Biochemist: The target is a WXG100 family type VII secretion target from a Chloroflexota bacterium: MPEEFSVDPESLLRASARFSLESVELDAALARLRESLSALGDVCGDDEQGHTFGAAYKPNVAKLDKAMANLVEGLGGIGDAFDVMATNYLGGDSASQVRSR

The starting binder is this nanobody, numbered sequentially along the chain: QVQLVESGGGLVQPGGSLRLSCAASGFTLSSRYISWVRQAPGEGFEWVSSIFRTGVTLDGDSAKGRFTTSRDDAKNTLYLQMSNLQPEDTGVYYCATVGSSSDDGTPVSWGQGTQVTVSS

Structure prediction before any mutation:
């Protein structure tokens, strides 16, 4: 008989923290990628080969950037959703119920 | 513009105390999940503690019994009171939030961090 099927509020908050940390870490990685891509764009050059490479390369990089940014936002949104679920489950201002004892 | 600015780090001896501050602008701290994370040189991020919208806090294993997270809504500032610091607490401490709002276009915000060094 599954008597403990309900989610423990601390577990929701720990999940919120986990997804939020993953979002923070991915955002840091995206920032490093954007910095590298900006430098590469500067070095594509003005000659014909640089223009040809840039024209094929830059749209694909923009798609990757958008996909990563969407993932960062999605992970953070999942983290926020767990925060909201825990808040609703606890009825708001019940700090003593969440403390690890 | 969403900004987080950490301060209050420094050099302390083992057993010492520090209070870190995270001043927020461009949003209200009580409208978002906020966490303290830290990073030692050459390491990944370690979760220190979190504060949720309601003001409820949850501490990571490294923070239990030694660190207290609080929020001053009037100053829009988050605090991490650290006590009994040890060398393994050395690192850069960041406050970080995850945006649930698409309005500001910044899904995650965190500052440049504040260095905490615990050494004899």
């Amino acid at each position: 008989m599954p008597e403990e099927f309900s989610v423990d509020p601390e577990s929701l908050l720990r999940a919120s923290a986990r997804f939020s940390l993953e979002s923070v870490e991915l955002d840091a990685a995206l920032a490093r990628l954007r910095e590298s891509l900006s430098a590469l764009g500067d070095v594509c050059g003005d000659d014909e080969q640089g223009h040809t490479f840039g024209a094929a390369y830059k749209p694909n990089v923009a798609k990757l950037d958008k996909a990563m940014a969407n993932l960062v936002e999605g992970l953070g949104g999942i983290g926020d959703a767990f925060d909201v679920m825990a808040t609703n489950y606890l009825g708001g201002d019940s700090a003593s119920q969440v403390r690890s004892r | 513009q969403v900004q987080l600015v950490e301060s209050g780090g420094g050099l302390v001896q083992p057993g010492g105390s520090l209070r870190l501050s995270c001043a927020a602008s461009g949003f209200t701290l009580s409208s978002r999940y906020i966490s303290w994370v830290r990073q030692a040189p050459g390491e990944g991020f370690e979760w220190v503690s979190s504060i949720f919208r309601t003001g409820v806090t949850l501490d990571g294993d490294s923070a239990k019994g030694r660190f207290t997270t609080s929020r001053d809504d009037a100053k829009n500032t988050l605090y991490l009171q650290m006590s009994n610091l040890q060398p393994e607490d050395t690192g850069v401490y960041y406050c970080a939030t995850v945006g649930s709002s698409s309005d500001d276009g910044t899904p995650v915000s965190w500052g440049q961090g504040t260095q905490v060094t615990v050494s004899s």

Structural biologist: All the structures and effects on binding here are computed predictions, not measurements.

Biochemist: How would binding shift if the binder took on R53→K, in CDR2?

Structural biologist: It would likely weaken. R53 forms a salt bridge with target D80 and rests against D83. Lysine keeps the charge, yet the complex has no reliable placement, perhaps because arginine's longer reach matters here. The starting design remains the template, the best so far.

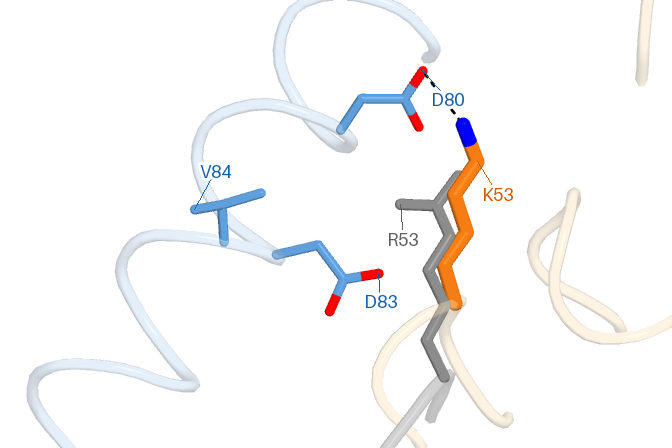
R53→K beside target D80, D83 and V84, with the old side chain gray, the new one orange and target residues blue. In every panel, a dashed line is a polar contact in that particular model; the text follows the consensus of the predictions, so the two can differ.

Biochemist: Does T54→A, next door, do anything to binding?

Structural biologist: Yes, it is predicted to strengthen it. Threonine sits against target T87, whereas alanine only grazes T87 and L90. A smaller side chain may let the loop settle more comfortably. A54 joins the template.

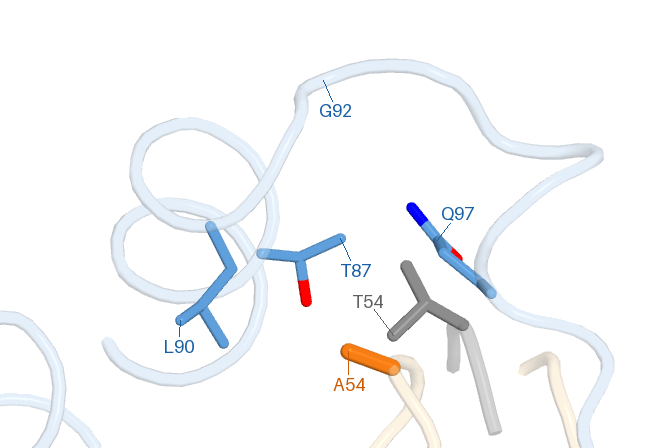
T54→A near target T87 and L90.

Biochemist: Would you keep the F52→H variant, also in CDR2, or drop it?

Structural biologist: Drop it; predicted binding suffers badly. F52 lies against target L13, S16, A17 and D83. With histidine, no dependable pose emerges. The smaller, more polar ring probably suits this partly hydrophobic patch poorly.

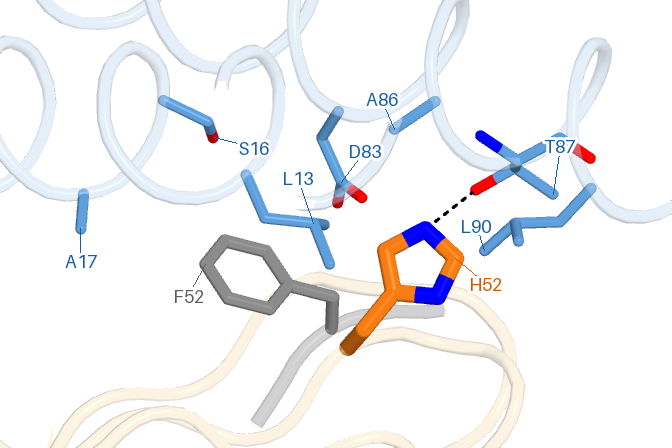
F52→H among target L13, S16, A17 and D83.

Biochemist: What does R53→K do to the strength of the complex with A54 in place?

Structural biologist: It weakens it sharply in the prediction. R53 now forms salt bridges with both target D80 and D83, and a backbone hydrogen bond also links it to D83. Lysine, with its compact charged tip, may struggle to span both acids, and the pose becomes uncertain.

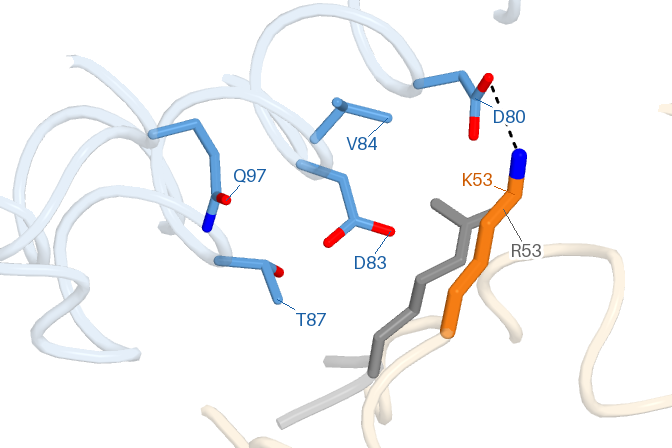
R53→K near target D80, D83 and T87.

Biochemist: Predict the outcome of A54→R on complex formation.

Structural biologist: It is predicted to be strongly disfavoured. Alanine's light touch on target T87 and L90 gives way to an unresolved binding arrangement. Together with the threonine result, this suggests little room for bulk. A54 stays.

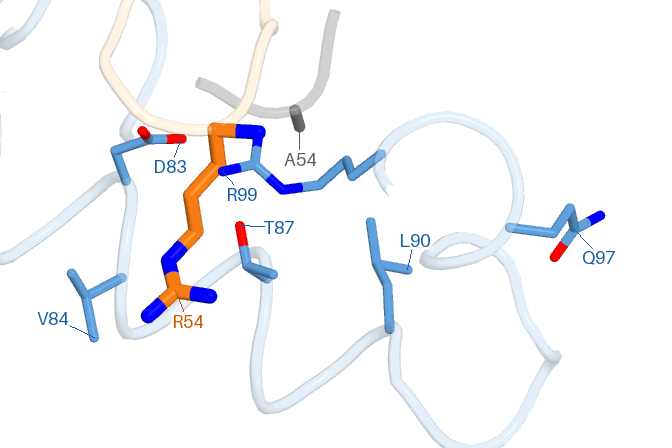
A54→R near target D83, T87 and L90.

Biochemist: How would binding shift with R32→Y in CDR1 and R53→K together?

Structural biologist: It would likely weaken greatly. R32 only brushes target D83, while R53 pairs with D80 and D83, and the double variant has no trustworthy pose. Lysine alone already does comparable damage, so we learn little about tyrosine.

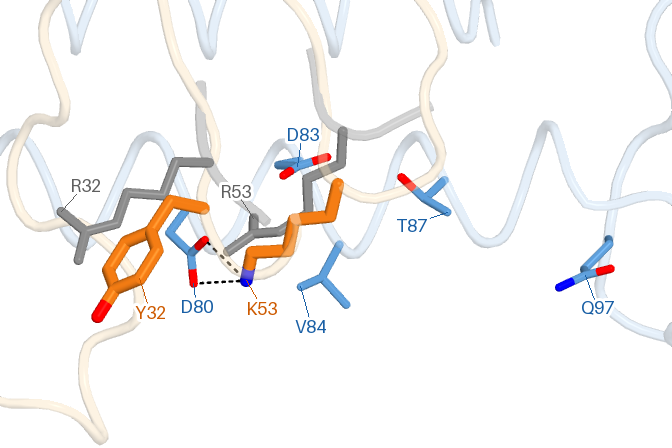
R32→Y and R53→K near target D80 and D83.

Biochemist: Does R53→E do anything to binding?

Structural biologist: Yes, predicted binding falls steeply, with no clear docking. Glutamate puts a negative charge where arginine paired with target D80 and D83, presumably turning attraction into repulsion.

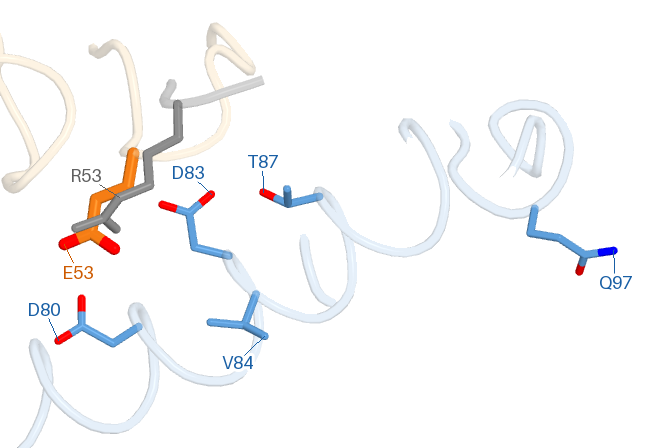
R53→E beside target D80 and D83.

Biochemist: Would you keep or drop Y33→F, in CDR1?

Structural biologist: Either way; predicted binding hardly shifts. Tyrosine contacts target S20, and phenylalanine contacts A17 and S20. The hydroxyl seems dispensable, but removing it brings no clear gain, so the template retains Y33.

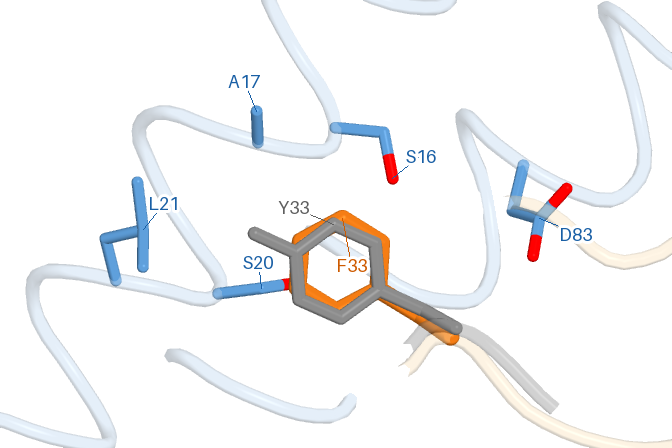
Y33→F near target A17 and S20.

Biochemist: What do S30→E, in CDR1, and R53→F do to the strength of the complex?

Structural biologist: They are expected to weaken it severely. S30 has no lasting target contact, whereas phenylalanine cannot replace R53's salt bridges to target D80 and D83. The variant lacks a credible pose. Losing arginine is the likelier cause, though this trial cannot separate the edits.

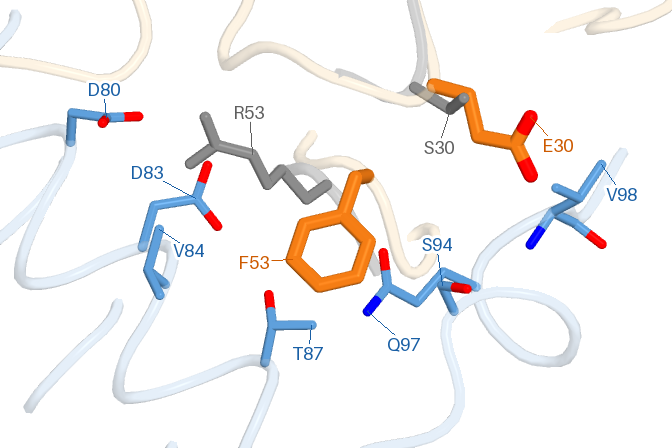
S30→E and R53→F laid onto the template's pose, with target D80, D83 and T87.

Biochemist: Predict the outcome of S50→T, in CDR2.

Structural biologist: Complex formation is predicted to be disfavoured. Serine makes no consistent contact; threonine just reaches target A17, and the binder shifts. Binder Y33 gains contacts with target S16 and G79, including a hydrogen bond to the S16 backbone. However, F52 loses target A17, V108 loses V24, and R53 loses its backbone hydrogen bond to D83. One extra methyl seems enough to disturb the fit.

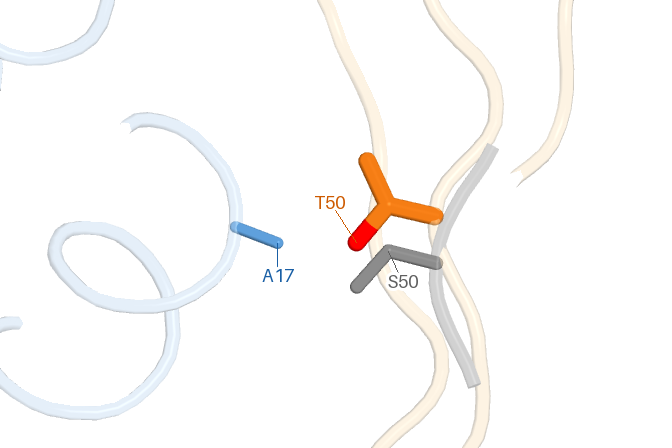
S50→T beside target A17.

Biochemist: How would binding shift if the binder took on R53→N?

Structural biologist: It would likely weaken a great deal. Asparagine can hydrogen-bond, but it is short and neutral, so it cannot reproduce the salt bridges to target D80 and D83. No convincing pose remains.

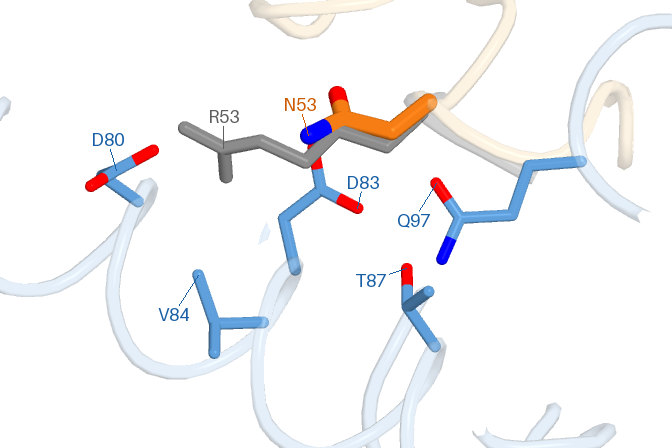
R53→N laid onto the template's pose, near target D80 and D83.

Biochemist: Does V98→W, in CDR3, do anything to binding?

Structural biologist: Yes, it weakens predicted binding. Valine touches target S20 and G76, and tryptophan adds S23 and V24. Binder Y33 and F45 also gain contacts, but F52 loses target S16 and A17, and R53's backbone hydrogen bond to D83 disappears. The large ring may win its extra surface at the expense of CDR2's fit.

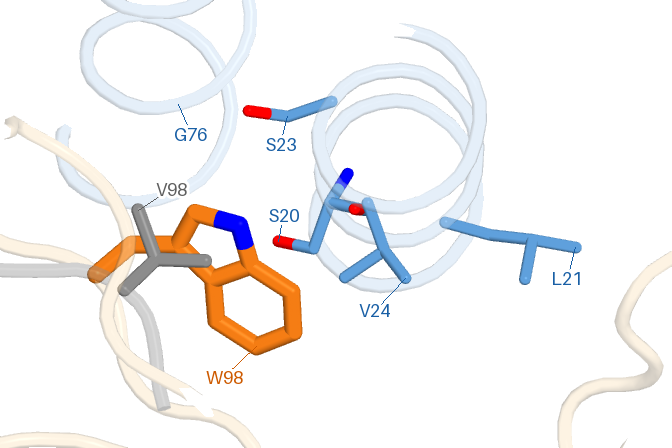
V98→W among target S20, S23, V24 and G76.

Biochemist: Would you keep or drop S50→R?

Structural biologist: Drop it; modelled binding suffers heavily. Serine has no persistent target contact, and arginine leaves the binder's placement in doubt. As with threonine, the likely trouble is added bulk in a tight space.

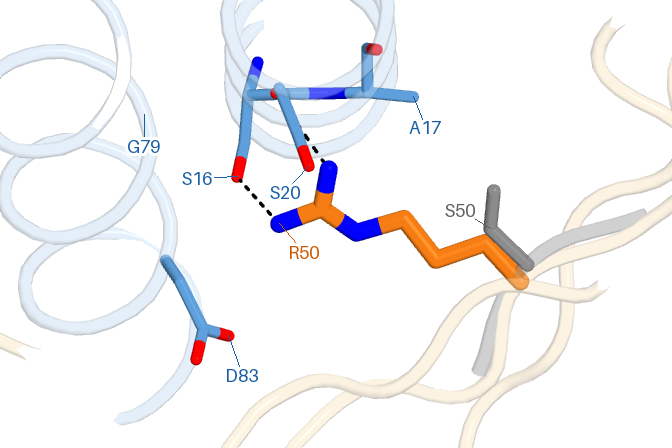
S50→R near target S16, A17, S20 and D83.

Biochemist: What does Y33→E do to the strength of the complex?

Structural biologist: It is predicted to strengthen it. Where the ring leaned on target S20, glutamate hydrogen-bonds to both S16 and S20. Framework W47 gains target A17, while F52 loses S16 and A17. Serine hydroxyls are good partners for a carboxylate, and these bonds apparently outweigh the like charge of nearby target D83. E33 enters the template.

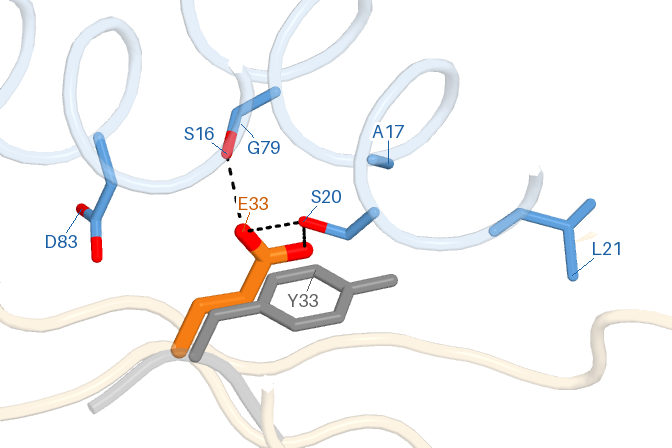
Y33→E near target S16, S20 and D83.

Biochemist: Predict the outcome of R53→V on this template.

Structural biologist: Complex formation is predicted to be disfavoured. Valine preserves the contact with target D83 and the backbone hydrogen bond, but gives up both salt bridges, which probably explains the decline. The pose survives, perhaps helped by E33. R53 stays.

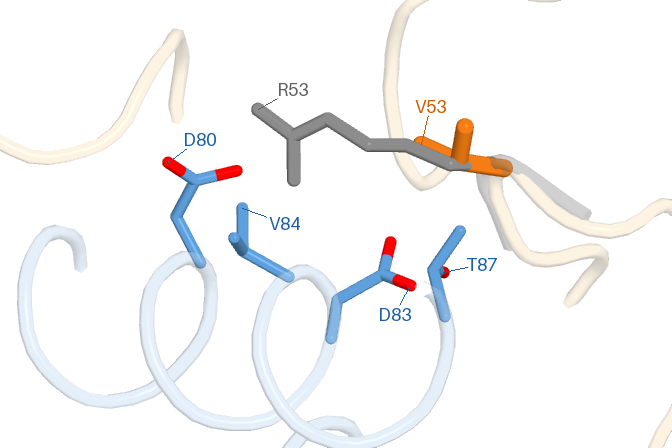
R53→V beside target D80 and D83.

Biochemist: How would binding shift with R53→K plus V108→L, in CDR3?

Structural biologist: It would probably strengthen. Leucine retains valine's contacts with target S23, V24 and D27, reaches V72, and gains a backbone hydrogen bond with E73. Lysine loses the D83 salt bridge, but keeps the one to D80 and the backbone hydrogen bond to D83, and also touches V84. Elsewhere, binder V37 takes over from W47 at target L21, F45 gains V24, and V98 gains D80. Both edits join the template.

Biochemist: How does that square with the earlier lysine trials?

Structural biologist: Those lacked E33 and L108, which may supply enough grip for lysine to work. Leucine's longer hydrophobic reach is a plausible benefit, but neither edit is tested alone on the E33 template, so the credit belongs to the pair.

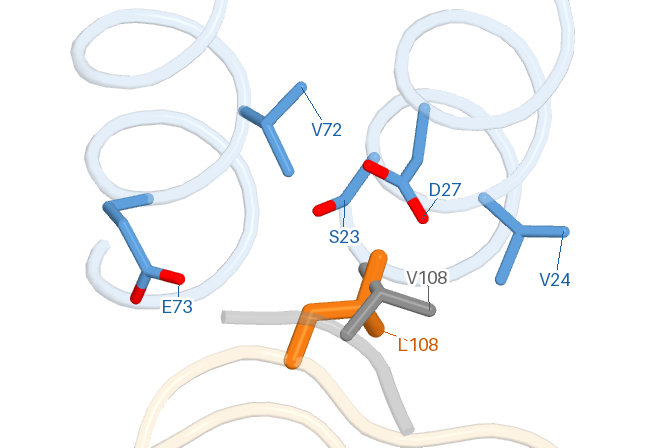
V108→L among target S23, V24, D27, V72 and E73.

Biochemist: Does L29→I, in CDR1, do anything to binding?

Structural biologist: Not really, it is predicted to be neutral. Neither side chain holds a contact with the target. Binder S100 gains a hydrogen bond to target D80 as V98 loses touch with it. The template keeps L29.

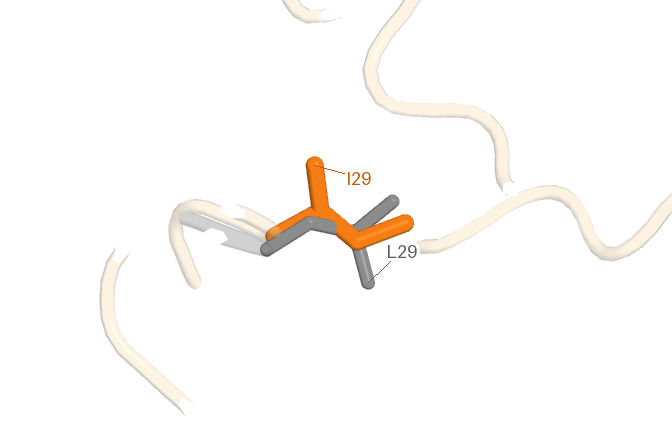
L29→I, with no target residue close enough to draw.

Biochemist: Would you keep or drop F52→I?

Structural biologist: Drop it; predicted binding is far poorer. F52 now rests on target L13 and D83, and isoleucine yields no settled pose. Hydrophobicity alone seems insufficient, as a branched chain cannot mimic a flat ring.

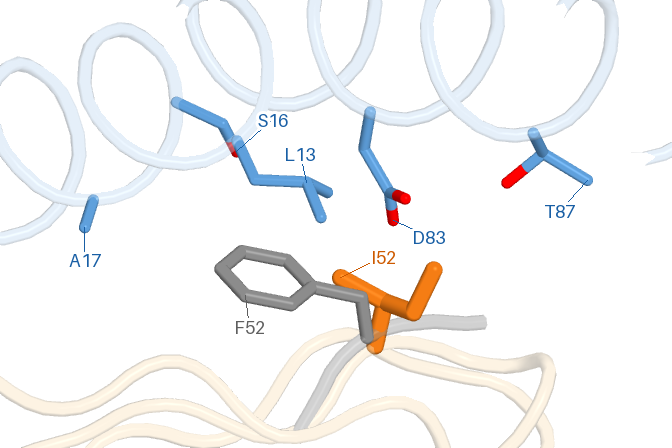
F52→I near target L13 and D83.

Biochemist: What does F52→Y do to the strength of the complex?

Structural biologist: It weakens it drastically in the prediction, leaving the pose uncertain. Tyrosine retains the ring that meets target L13 and D83, but its hydroxyl may lack room or a partner. F52 stays.

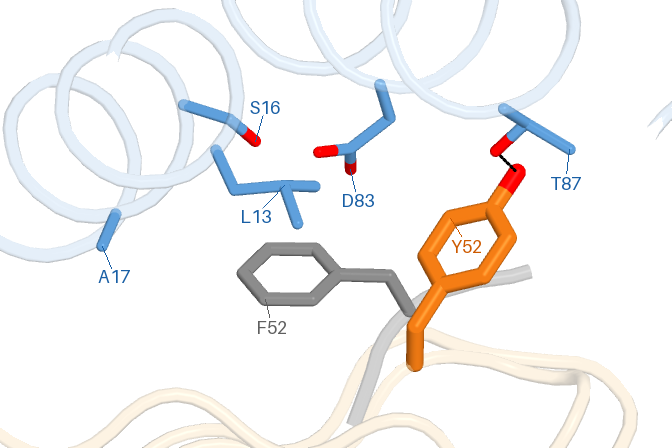
F52→Y near target L13 and D83.

Biochemist: Which design is best overall?

Structural biologist: The one carrying Y33→E, R53→K, T54→A and V108→L. It is predicted to bind far better than the start, although its modelled interface is only moderately certain. Its sequence is: QVQLVESGGGLVQPGGSLRLSCAASGFTLSSREISWVRQAPGEGFEWVSSIFKAGVTLDGDSAKGRFTTSRDDAKNTLYLQMSNLQPEDTGVYYCATVGSSSDDGTPLSWGQGTQVTVSS

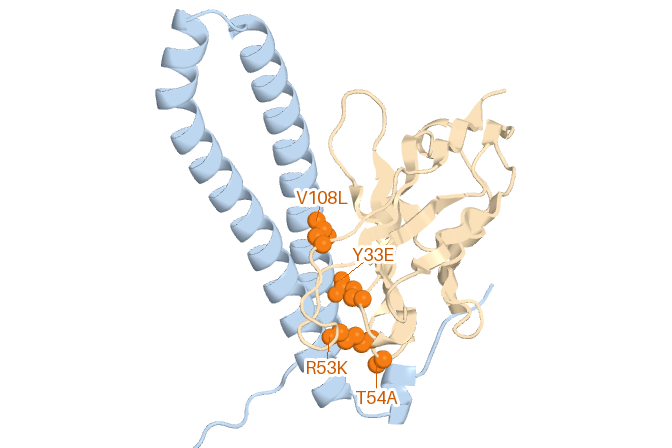
The final complex, with the target pale blue, the binder pale orange and side chains that differ from the start as orange spheres.

Biochemist: What does this target want from a binder?

Structural biologist: The predictions favour a close fit along its helices. At binder position 52, they prefer phenylalanine against target L13 and D83. At 53, they want a positive charge for target D80: arginine, or lysine when accompanied by E33 and L108. At 33, they favour glutamate hydrogen-bonding to target S16 and S20. Positions 50 and 54 do best small, with serine and alanine.

In CDR3, they favour valine at 98, over target S20 and G76, and leucine at 108, reaching V24 and V72, though leucine is tested only alongside K53. Binder V37, F45, W47, L58 and W110 add hydrophobic contacts around target L13, A17, L21, V24 and A28, but these positions are never varied.

The predictions argue against extra bulk at 50, 54 or 98, neutral or acidic residues at 53, and even close relatives of phenylalanine at 52.